Biochemist: What surface of the target does the binder cover?

Structural biologist: A largely acidic patch of loops, with adjoining helix and strand residues, on an actinomycete RelE/ParE family toxin from a type II toxin-antitoxin system. The structures are computed, and every effect on binding comes from a calculated interface score rather than an experiment.

Biochemist: The target sequence is: MSYKFTLALSALAGMQGLPGDALSALAARVADLTEEPWDAELIRPDRRDLRQTTFGGYGVVHFVVDDEAEAITITKVLWAG

The starting antibody Fv is: VH: QVQLQQPGAELVQPGTSVRLSCKASGYNFTNSPLHWVKQRPGQGLEWIGEIYPIDDKTNYNEKFKTKATLTVDKSSSTAYMQLSSLTSEDSAVYYCTRITQGRKPKSYWGQGTLVTVSA VL: DIQMTQSPASLSASVGETVTITCRASGNIDNWLAWYQQKQGKSPQLLVYNAKNLADGVPSRFSGSESGTQYSLKINSLQPEDFGSYYCQHLYTSPYTFGSGTKLELK

Predicted complex (target, then binder):
């Protein structure tokens, strides 16, 4: 069963101005995360729900996992390309 | 169905290196971390480390940081562990394993590779 | 690093008895704990996840519980197929260490 996702305002801010390839890679990676959200790396050891992973070779996405709601919230999008 | 395929045995000489393989199928290999575990005969399980194939990030148990090197080949969905400077203490069964988390996690284990280091 | 102290190291019991195996974590692991059974010559198999939940196909005579940083696996009405080795593993943060194991022998 897939988790739902939402985009926080901070993530939307980071998505402004991204090239189309970056947005496509982000969309693909988020779709994969909804299937297995806990497979991503920890951001810091004191918050197991705060995760990060990469997309598109140059991007990092941060998100929060909520098992009770079966949802992830994308909180940050960074792109170095 | 998820499968992790490992060779059954490796016979090696002390002081050499060996590279163990773990061929994955039935899941998205690139997106999922894979773990390695050691079990000496008649003894318990020791966590060696994990690798995230998407970006090659590794985390090691400090005990194994200079002994083991984890790599992946994403195109063949194969994980590798190289064991260096082999001694008799390295004779063991080595497992690759995928452990999912969340509300209903699954645990998948290879059959293990028996490494025998003989004089 | 979080260490798992597992006890007892070995245990002998008769069919029909109830046994309990414990693991104590050296720090908070927030119930991110698994129990495995390993039968002779086989890979480990998941019994319990998230401290208290039975994996699919595991008989209801198995149960997991927790109190603070101490975790227990209980086997009610022991059957001949239950003997083997049992391990806990925390899945809280790397390194994901195992307990030292409990060998359960049928008396």
């Amino acid at each position: 069963m897939s988790y739902k996702f939402t985009l926080a305002l901070s993530a939307l801010a980071g998505m402004q101005g991204l090239p189309g390839d970056a947005l496509s890679a982000l969309a693909a990676r988020v779709a994969d995360l909804t299937e297995e959200p806990w497979d991503a790396e920890l951001i810091r050891p004191d918050r197991r729900d705060l995760r990060q992973t990469t997309f598109g070779g140059y991007g990092v996405v941060h998100f929060v996992v909520d098992d009770e709601a079966e949802a992830i919230t994308i909180t940050k999008v960074l792109w170095a390309g | 169905q998820v499968q992790l395929q490992q060779p059954g045995a490796e016979l090696v000489q002390p002081g050499t290196s060996v590279r163990l393989s773990c061929k994955a199928s039935g899941y998205n290999f690139t997106n999922s971390p894979l773990h390695w575990v050691k079990q000496r005969p008649g003894q318990g399980l020791e966590w060696i480390g994990e690798i995230y194939p998407i970006d090659d990030k590794t985390n090691y148990n400090e005990k194994f940081k200079t002994k083991a090197t984890l790599t992946v080949d994403k195109s063949s969905s194969t994980a590798y562990m190289q064991l260096s400077s082999l001694t008799s203490e390295d004779s063991a069964v080595y497992y690759c394993t995928r452990i999912t988390q969340g509300r209903k996690p699954k645990s998948y284990w290879g059959q293990g590779t028996l490494v025998t280091v003989s004089a | 690093d979080i260490q798992m102290t597992q006890s007892p190291a070995s245990l002998s019991a008769s069919v029909g008895e109830t046994v309990t195996i414990t693991c104590r974590a050296s720090g908070n692991i927030d119930n991110w704990l698994a129990w495995y059974q390993q039968k002779q010559g086989k890979s480990p198999q998941l019994l319990v996840y998230n401290a208290k939940n039975l994996a699919d196909g595991v008989p209801s005579r198995f149960s997991g519980s927790e109190s603070g940083t101490q975790y227990s696996l209980k086997i009610n009405s022991l059957q001949p197929e239950d003997f083997g080795s049992y391990y806990c593993q925390h899945l809280y943060t790397s390194p994901y260490t195992f307990g030292s194991g409990t060998k359960l022998e049928l008396k």

How do they meet?

Structural biologist: I number each chain sequentially, with HC and LC marking the binder's heavy and light chains; unprefixed residues are the target's. HC S32, P33 and R98 gather around D39, HC R103 pairs with E70, and HC Q101 and the LC loops meet R48.

Biochemist: Round one is HC K104H with LC W32E. What happens?

Structural biologist: Predicted binding is much weaker, with no reliable pose. HC K104, in CDR-H3, has no lasting contact, but LC W32, in CDR-L1, lies against W38 and R48. Losing that aromatic surface may be costly in this design, so the start stays.

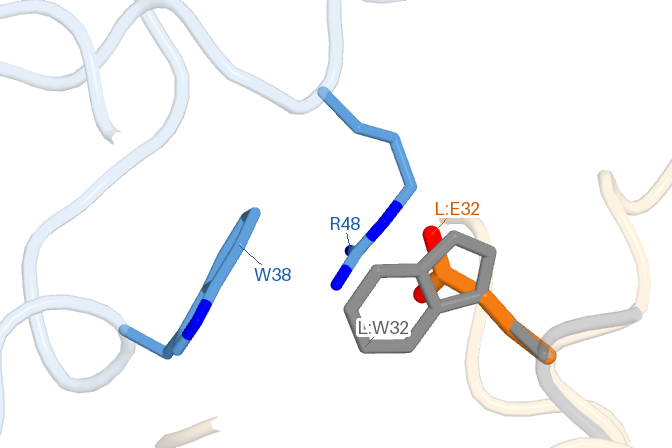
LC W32E is overlaid on the earlier pose near W38 and R48, with the old side chain gray, the new one orange and target residues blue. Only one of the repeated predictions is pictured each time, with dashes for its possible hydrogen bonds; the discussion ignores those that don't recur across predictions.

Biochemist: What about HC S32E with HC I54V?

Structural biologist: The pair is expected to hurt badly, and the model cannot place the binder confidently. Serine in CDR-H1 hydrogen-bonds to D39, which would probably repel glutamate. Valine also shortens the CDR-H2 side chain resting on R29.

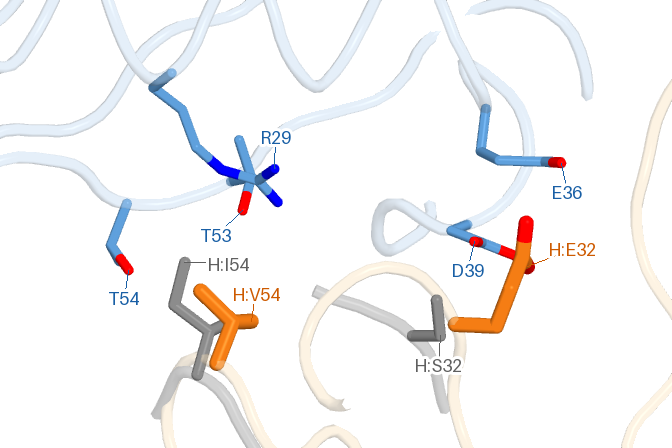
HC S32E and I54V are overlaid on the earlier pose near R29, E36 and D39.

Biochemist: And HC T58I with LC S94P?

Structural biologist: This is superior by the score and becomes the best design so far. Neither original residue holds the target steadily, nor does the isoleucine in CDR-H2, while the proline only grazes L42. Elsewhere, HC Y52 gains packing and a backbone hydrogen bond at A40, and HC R103 shifts its packing from D67 to M1. Proline may stiffen CDR-L3, but neither change can be credited alone.

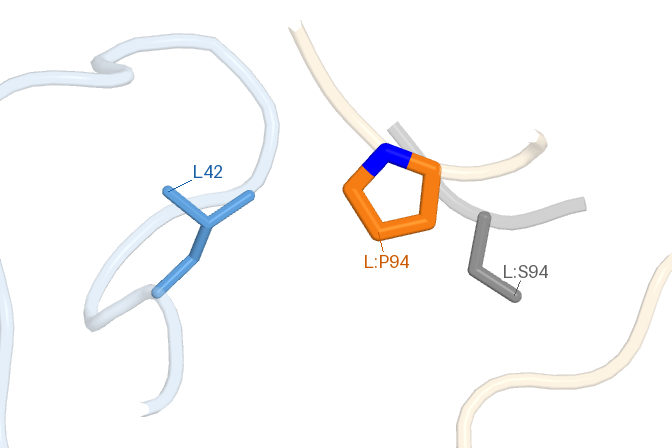
LC S94P is shown with L42.

Biochemist: Next comes HC D55T alone.

Structural biologist: It is predicted to be harmless, but no gain, and is not kept. In CDR-H2, threonine replaces an awkward like-charge approach to E41 with packing and a hydrogen bond. That may be offset by losses elsewhere, including the bond from HC Y52 to A40.

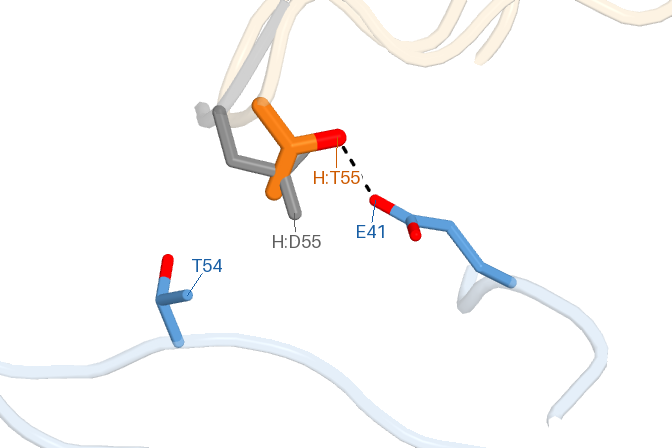
HC D55T is shown with E41 and T54.

Biochemist: How do HC R98S and LC P94A fare?

Structural biologist: They are far inferior by the score, leaving no dependable pose. Serine cannot reproduce the CDR-H3 arginine's salt bridge to D39, a plausible cause, though the proline beside L42 goes too.

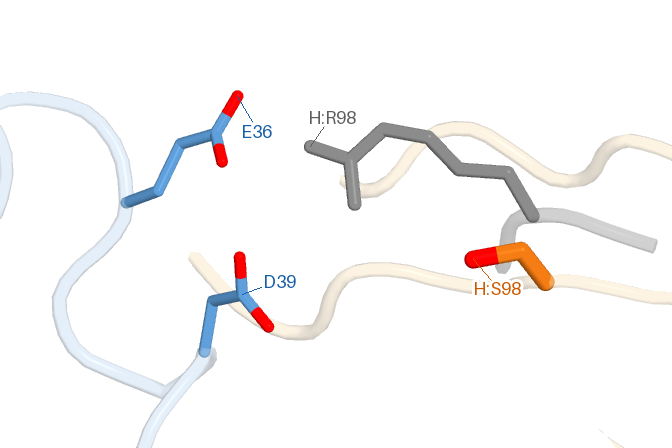
HC R98S is shown with E36 and D39.

Biochemist: Round six combines LC L91S and LC Y92W.

Structural biologist: Predicted binding is about the same, so neither is adopted. The serine only brushes R48, where leucine made a backbone hydrogen bond in the starting design. Tryptophan preserves tyrosine's packing and backbone bond to R48, suggesting that this CDR-L3 position accepts another large aromatic.

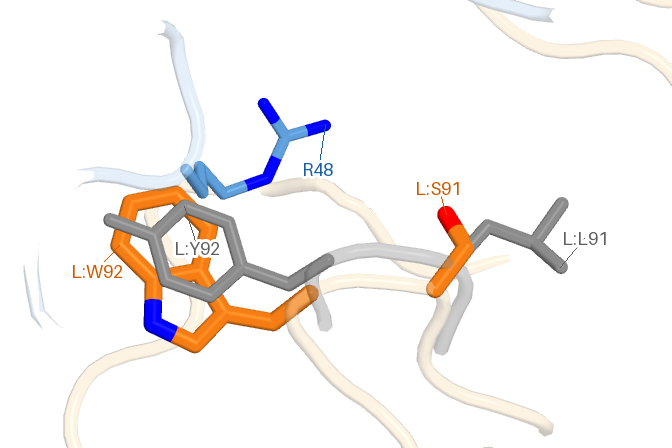
LC L91S and Y92W are shown with R48.

Biochemist: What of HC K104H with LC W32E, now on the design carrying HC I58 and LC P94?

Structural biologist: Here the pair is expected to help, and both changes are carried forward. Glutamate gives up tryptophan's packing on W38 and D67 but forms a salt bridge with R48, despite sitting near acidic D67. Histidine packs against M1, where lysine had no stable partner, and HC R103 gains hydrogen bonds involving Y3 and D67. The reversal from round one suggests that the round-three changes let the loops accommodate this pair.

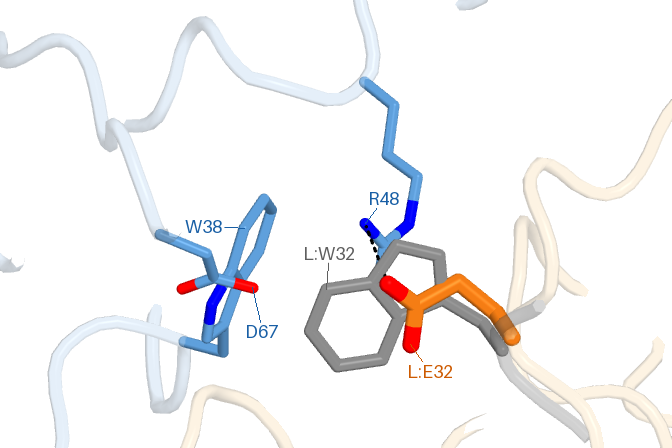
LC W32E is shown with W38, R48 and D67.

Biochemist: Then HC P33R with HC Y52R?

Structural biologist: These are predicted to be very harmful, and no convincing pose emerges. Proline rests on D39 and tyrosine on A40 and E41. Arginines suit that acidic loop in charge, but probably cannot reproduce the close fit of the rings.

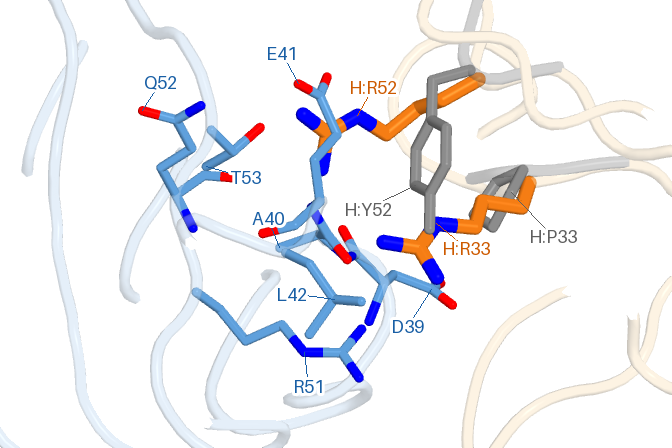
HC P33R and Y52R are overlaid on the earlier pose near D39, A40 and E41.

Biochemist: What does LC T93L do?

Structural biologist: Predicted binding is stronger, making this the best design so far. Threonine in CDR-L3 already touches L42 and R48; leucine keeps both and reaches D46, while LC P94 settles against L42. The longer nonpolar side chain seems to fill this spot better, and here the gain belongs to a single change.

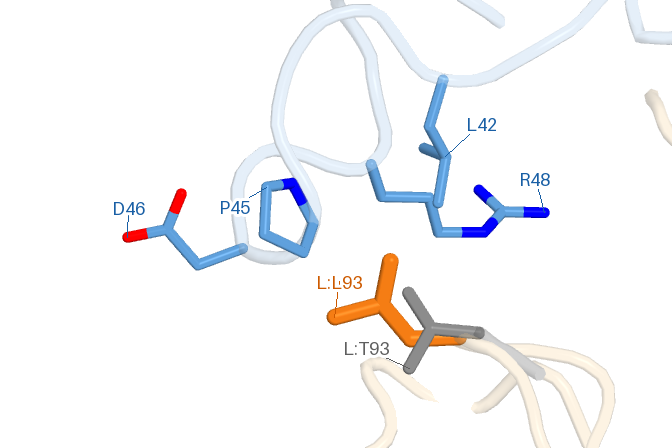
LC T93L is shown with L42, P45, D46 and R48.

Biochemist: Round ten is HC D55Y with LC Y92H.

Structural biologist: By the score, it is greatly inferior. The new tyrosine removes the like charge near E41, packs on E41 and T54, and bonds to the Q52 backbone. Histidine retains the old contacts with R48. HC N31 loses its hydrogen bond to D32, but the contacts hardly explain so large a drop.

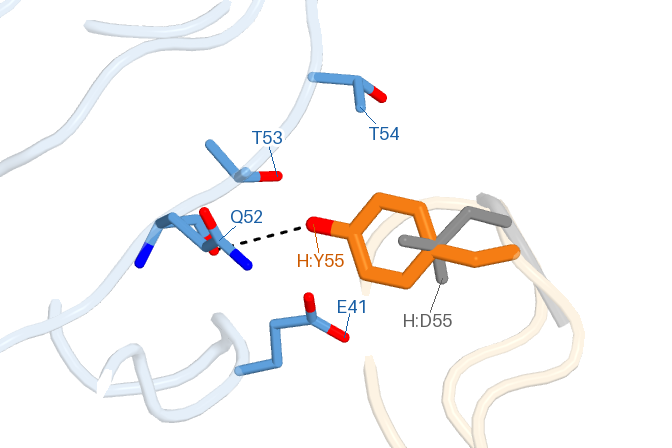
HC D55Y is shown with E41, Q52 and T54.

Biochemist: And HC R103Y with LC Y92D?

Structural biologist: Expect them to hurt severely; the binder's placement becomes uncertain. The CDR-H3 arginine contacts Y3 and D67 and forms a salt bridge with E70, which tyrosine cannot do. Aspartate also removes the ring lying against R48.

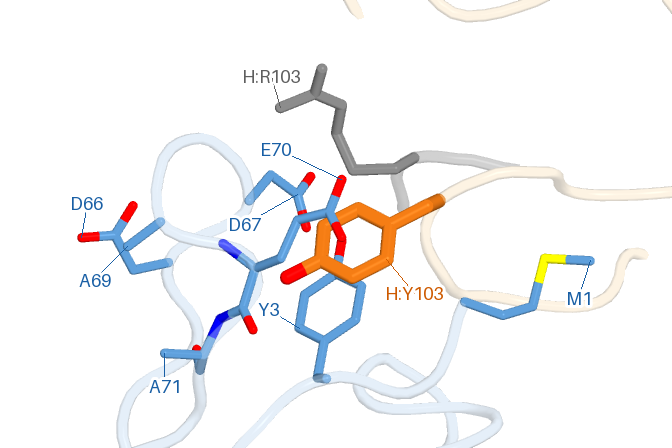
HC R103Y is overlaid on the earlier pose near Y3, D67 and E70.

Biochemist: How about HC N31L with LC L93N?

Structural biologist: Predicted binding is far weaker, without a trustworthy pose. Leucine in CDR-H1 cannot make asparagine's side-chain hydrogen bond to D32, while the LC change puts a polar group against nonpolar L42. Either could be responsible.

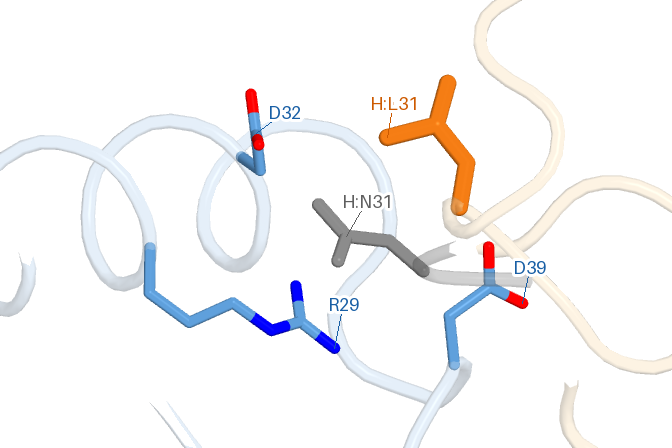
HC N31L is overlaid on the earlier pose near R29 and D32.

Biochemist: Next, HC N31S with LC L91W.

Structural biologist: This pair is predicted to be strongly harmful, and the pose is unresolved. Serine may be too short to serve both R29 and D32 as asparagine does. LC L91 only skims R48, and tryptophan might crowd the neighboring loops.

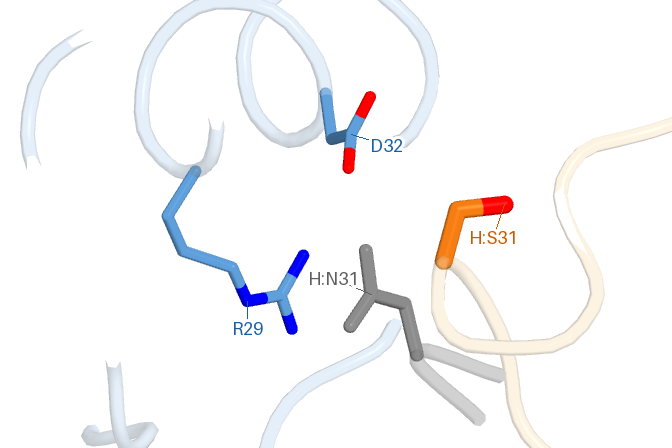
HC N31S is shown with R29 and D32.

Biochemist: What follows from HC N31H with LC L93Y?

Structural biologist: The result is markedly inferior by the score. Histidine keeps the R29 and D32 contacts and adds a backbone bond to R29. Tyrosine trades D46 for P45 and bonds to the backbones of P45 and R48, while LC P94 leaves L42. The contacts do not account for the penalty, so extra hydrogen bonds are no guarantee.

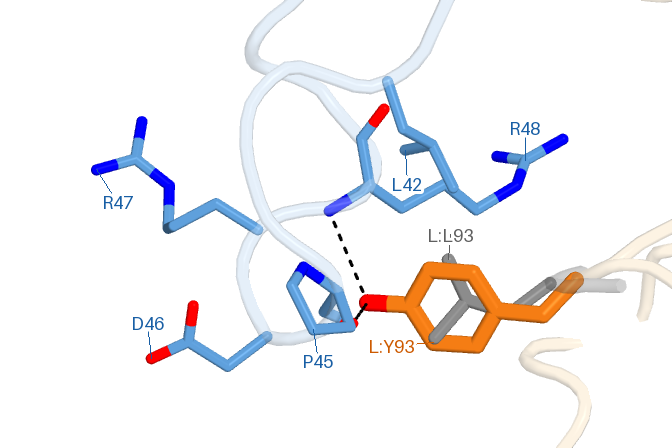
LC L93Y is shown with L42, P45, D46 and R48.

Biochemist: And HC R103Y with LC L93I?

Structural biologist: Predicted binding is much weaker, with no settled pose. Isoleucine is nonpolar like the leucine against L42, though differently branched. Both variants with HC R103Y fare badly, which points toward the E70 salt bridge without isolating it.

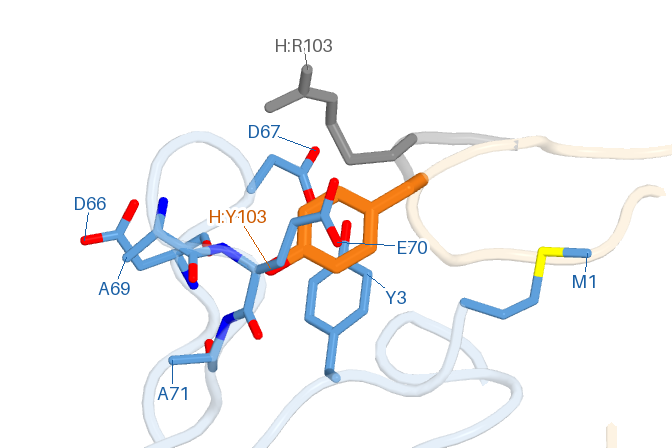
HC R103Y is overlaid on the earlier pose beside M1, Y3, D67 and E70.

Biochemist: Round sixteen pairs HC N28D with HC Y52D.

Structural biologist: They are expected to hurt greatly, and no pose is credible. The CDR-H1 asparagine just reaches D32, while the tyrosine covers A40 and E41. Aspartates would remove that ring and bring negative charge toward acidic residues.

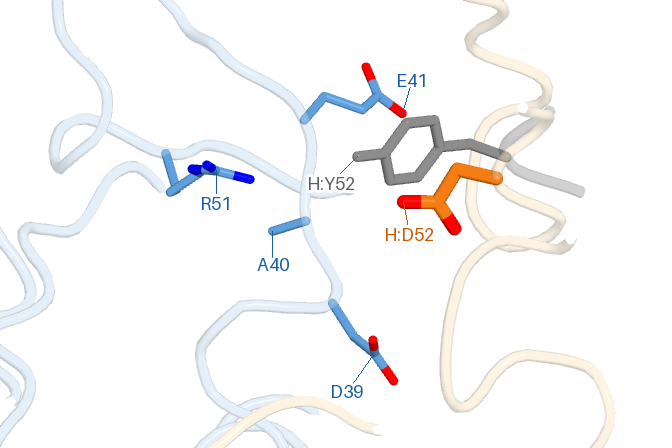
HC Y52D is overlaid on the earlier pose near D39, A40 and E41.

Biochemist: Which design is best overall?

Structural biologist: The one from round nine, carrying HC T58I and K104H with LC W32E, T93L and S94P. Its interface is confidently modelled, and its predicted binding is far stronger than the start's.

Its sequence is: VH: QVQLQQPGAELVQPGTSVRLSCKASGYNFTNSPLHWVKQRPGQGLEWIGEIYPIDDKINYNEKFKTKATLTVDKSSSTAYMQLSSLTSEDSAVYYCTRITQGRHPKSYWGQGTLVTVSA VL: DIQMTQSPASLSASVGETVTITCRASGNIDNELAWYQQKQGKSPQLLVYNAKNLADGVPSRFSGSESGTQYSLKINSLQPEDFGSYYCQHLYLPPYTFGSGTKLELK

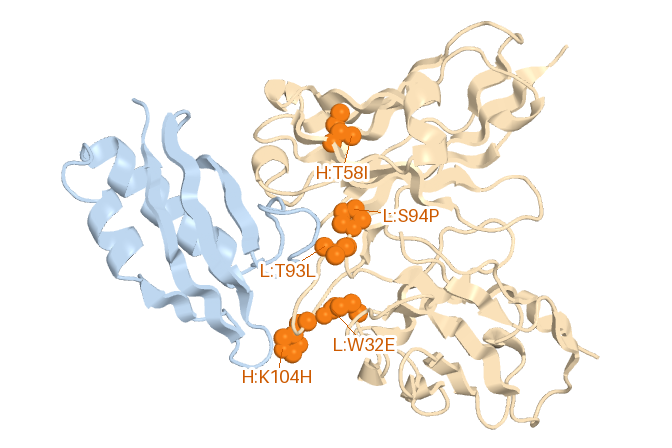
The final complex shows the target in pale blue, the binder in pale orange and side chains that differ from the start as orange spheres.

Biochemist: So what does this target want?

Structural biologist: The predictions favor arginines at HC 98 and 103 facing D39 and E70, asparagine at HC 31 for D32, and serine, proline and tyrosine at HC 32, 33 and 52 along the D39 to E41 loop. Around R48 they favor HC Q101, a large aromatic at LC 92, and glutamate at LC 32 alongside HC H104, provided HC I58 and LC P94 are present. Leucine at LC 93 suits the surface around L42.

They disfavor new acids facing D32, D39 or E41, and replacing the well-fitted rings or salt-bridging arginines. Most of those warnings come from paired changes, so the blame on any one residue remains an inference.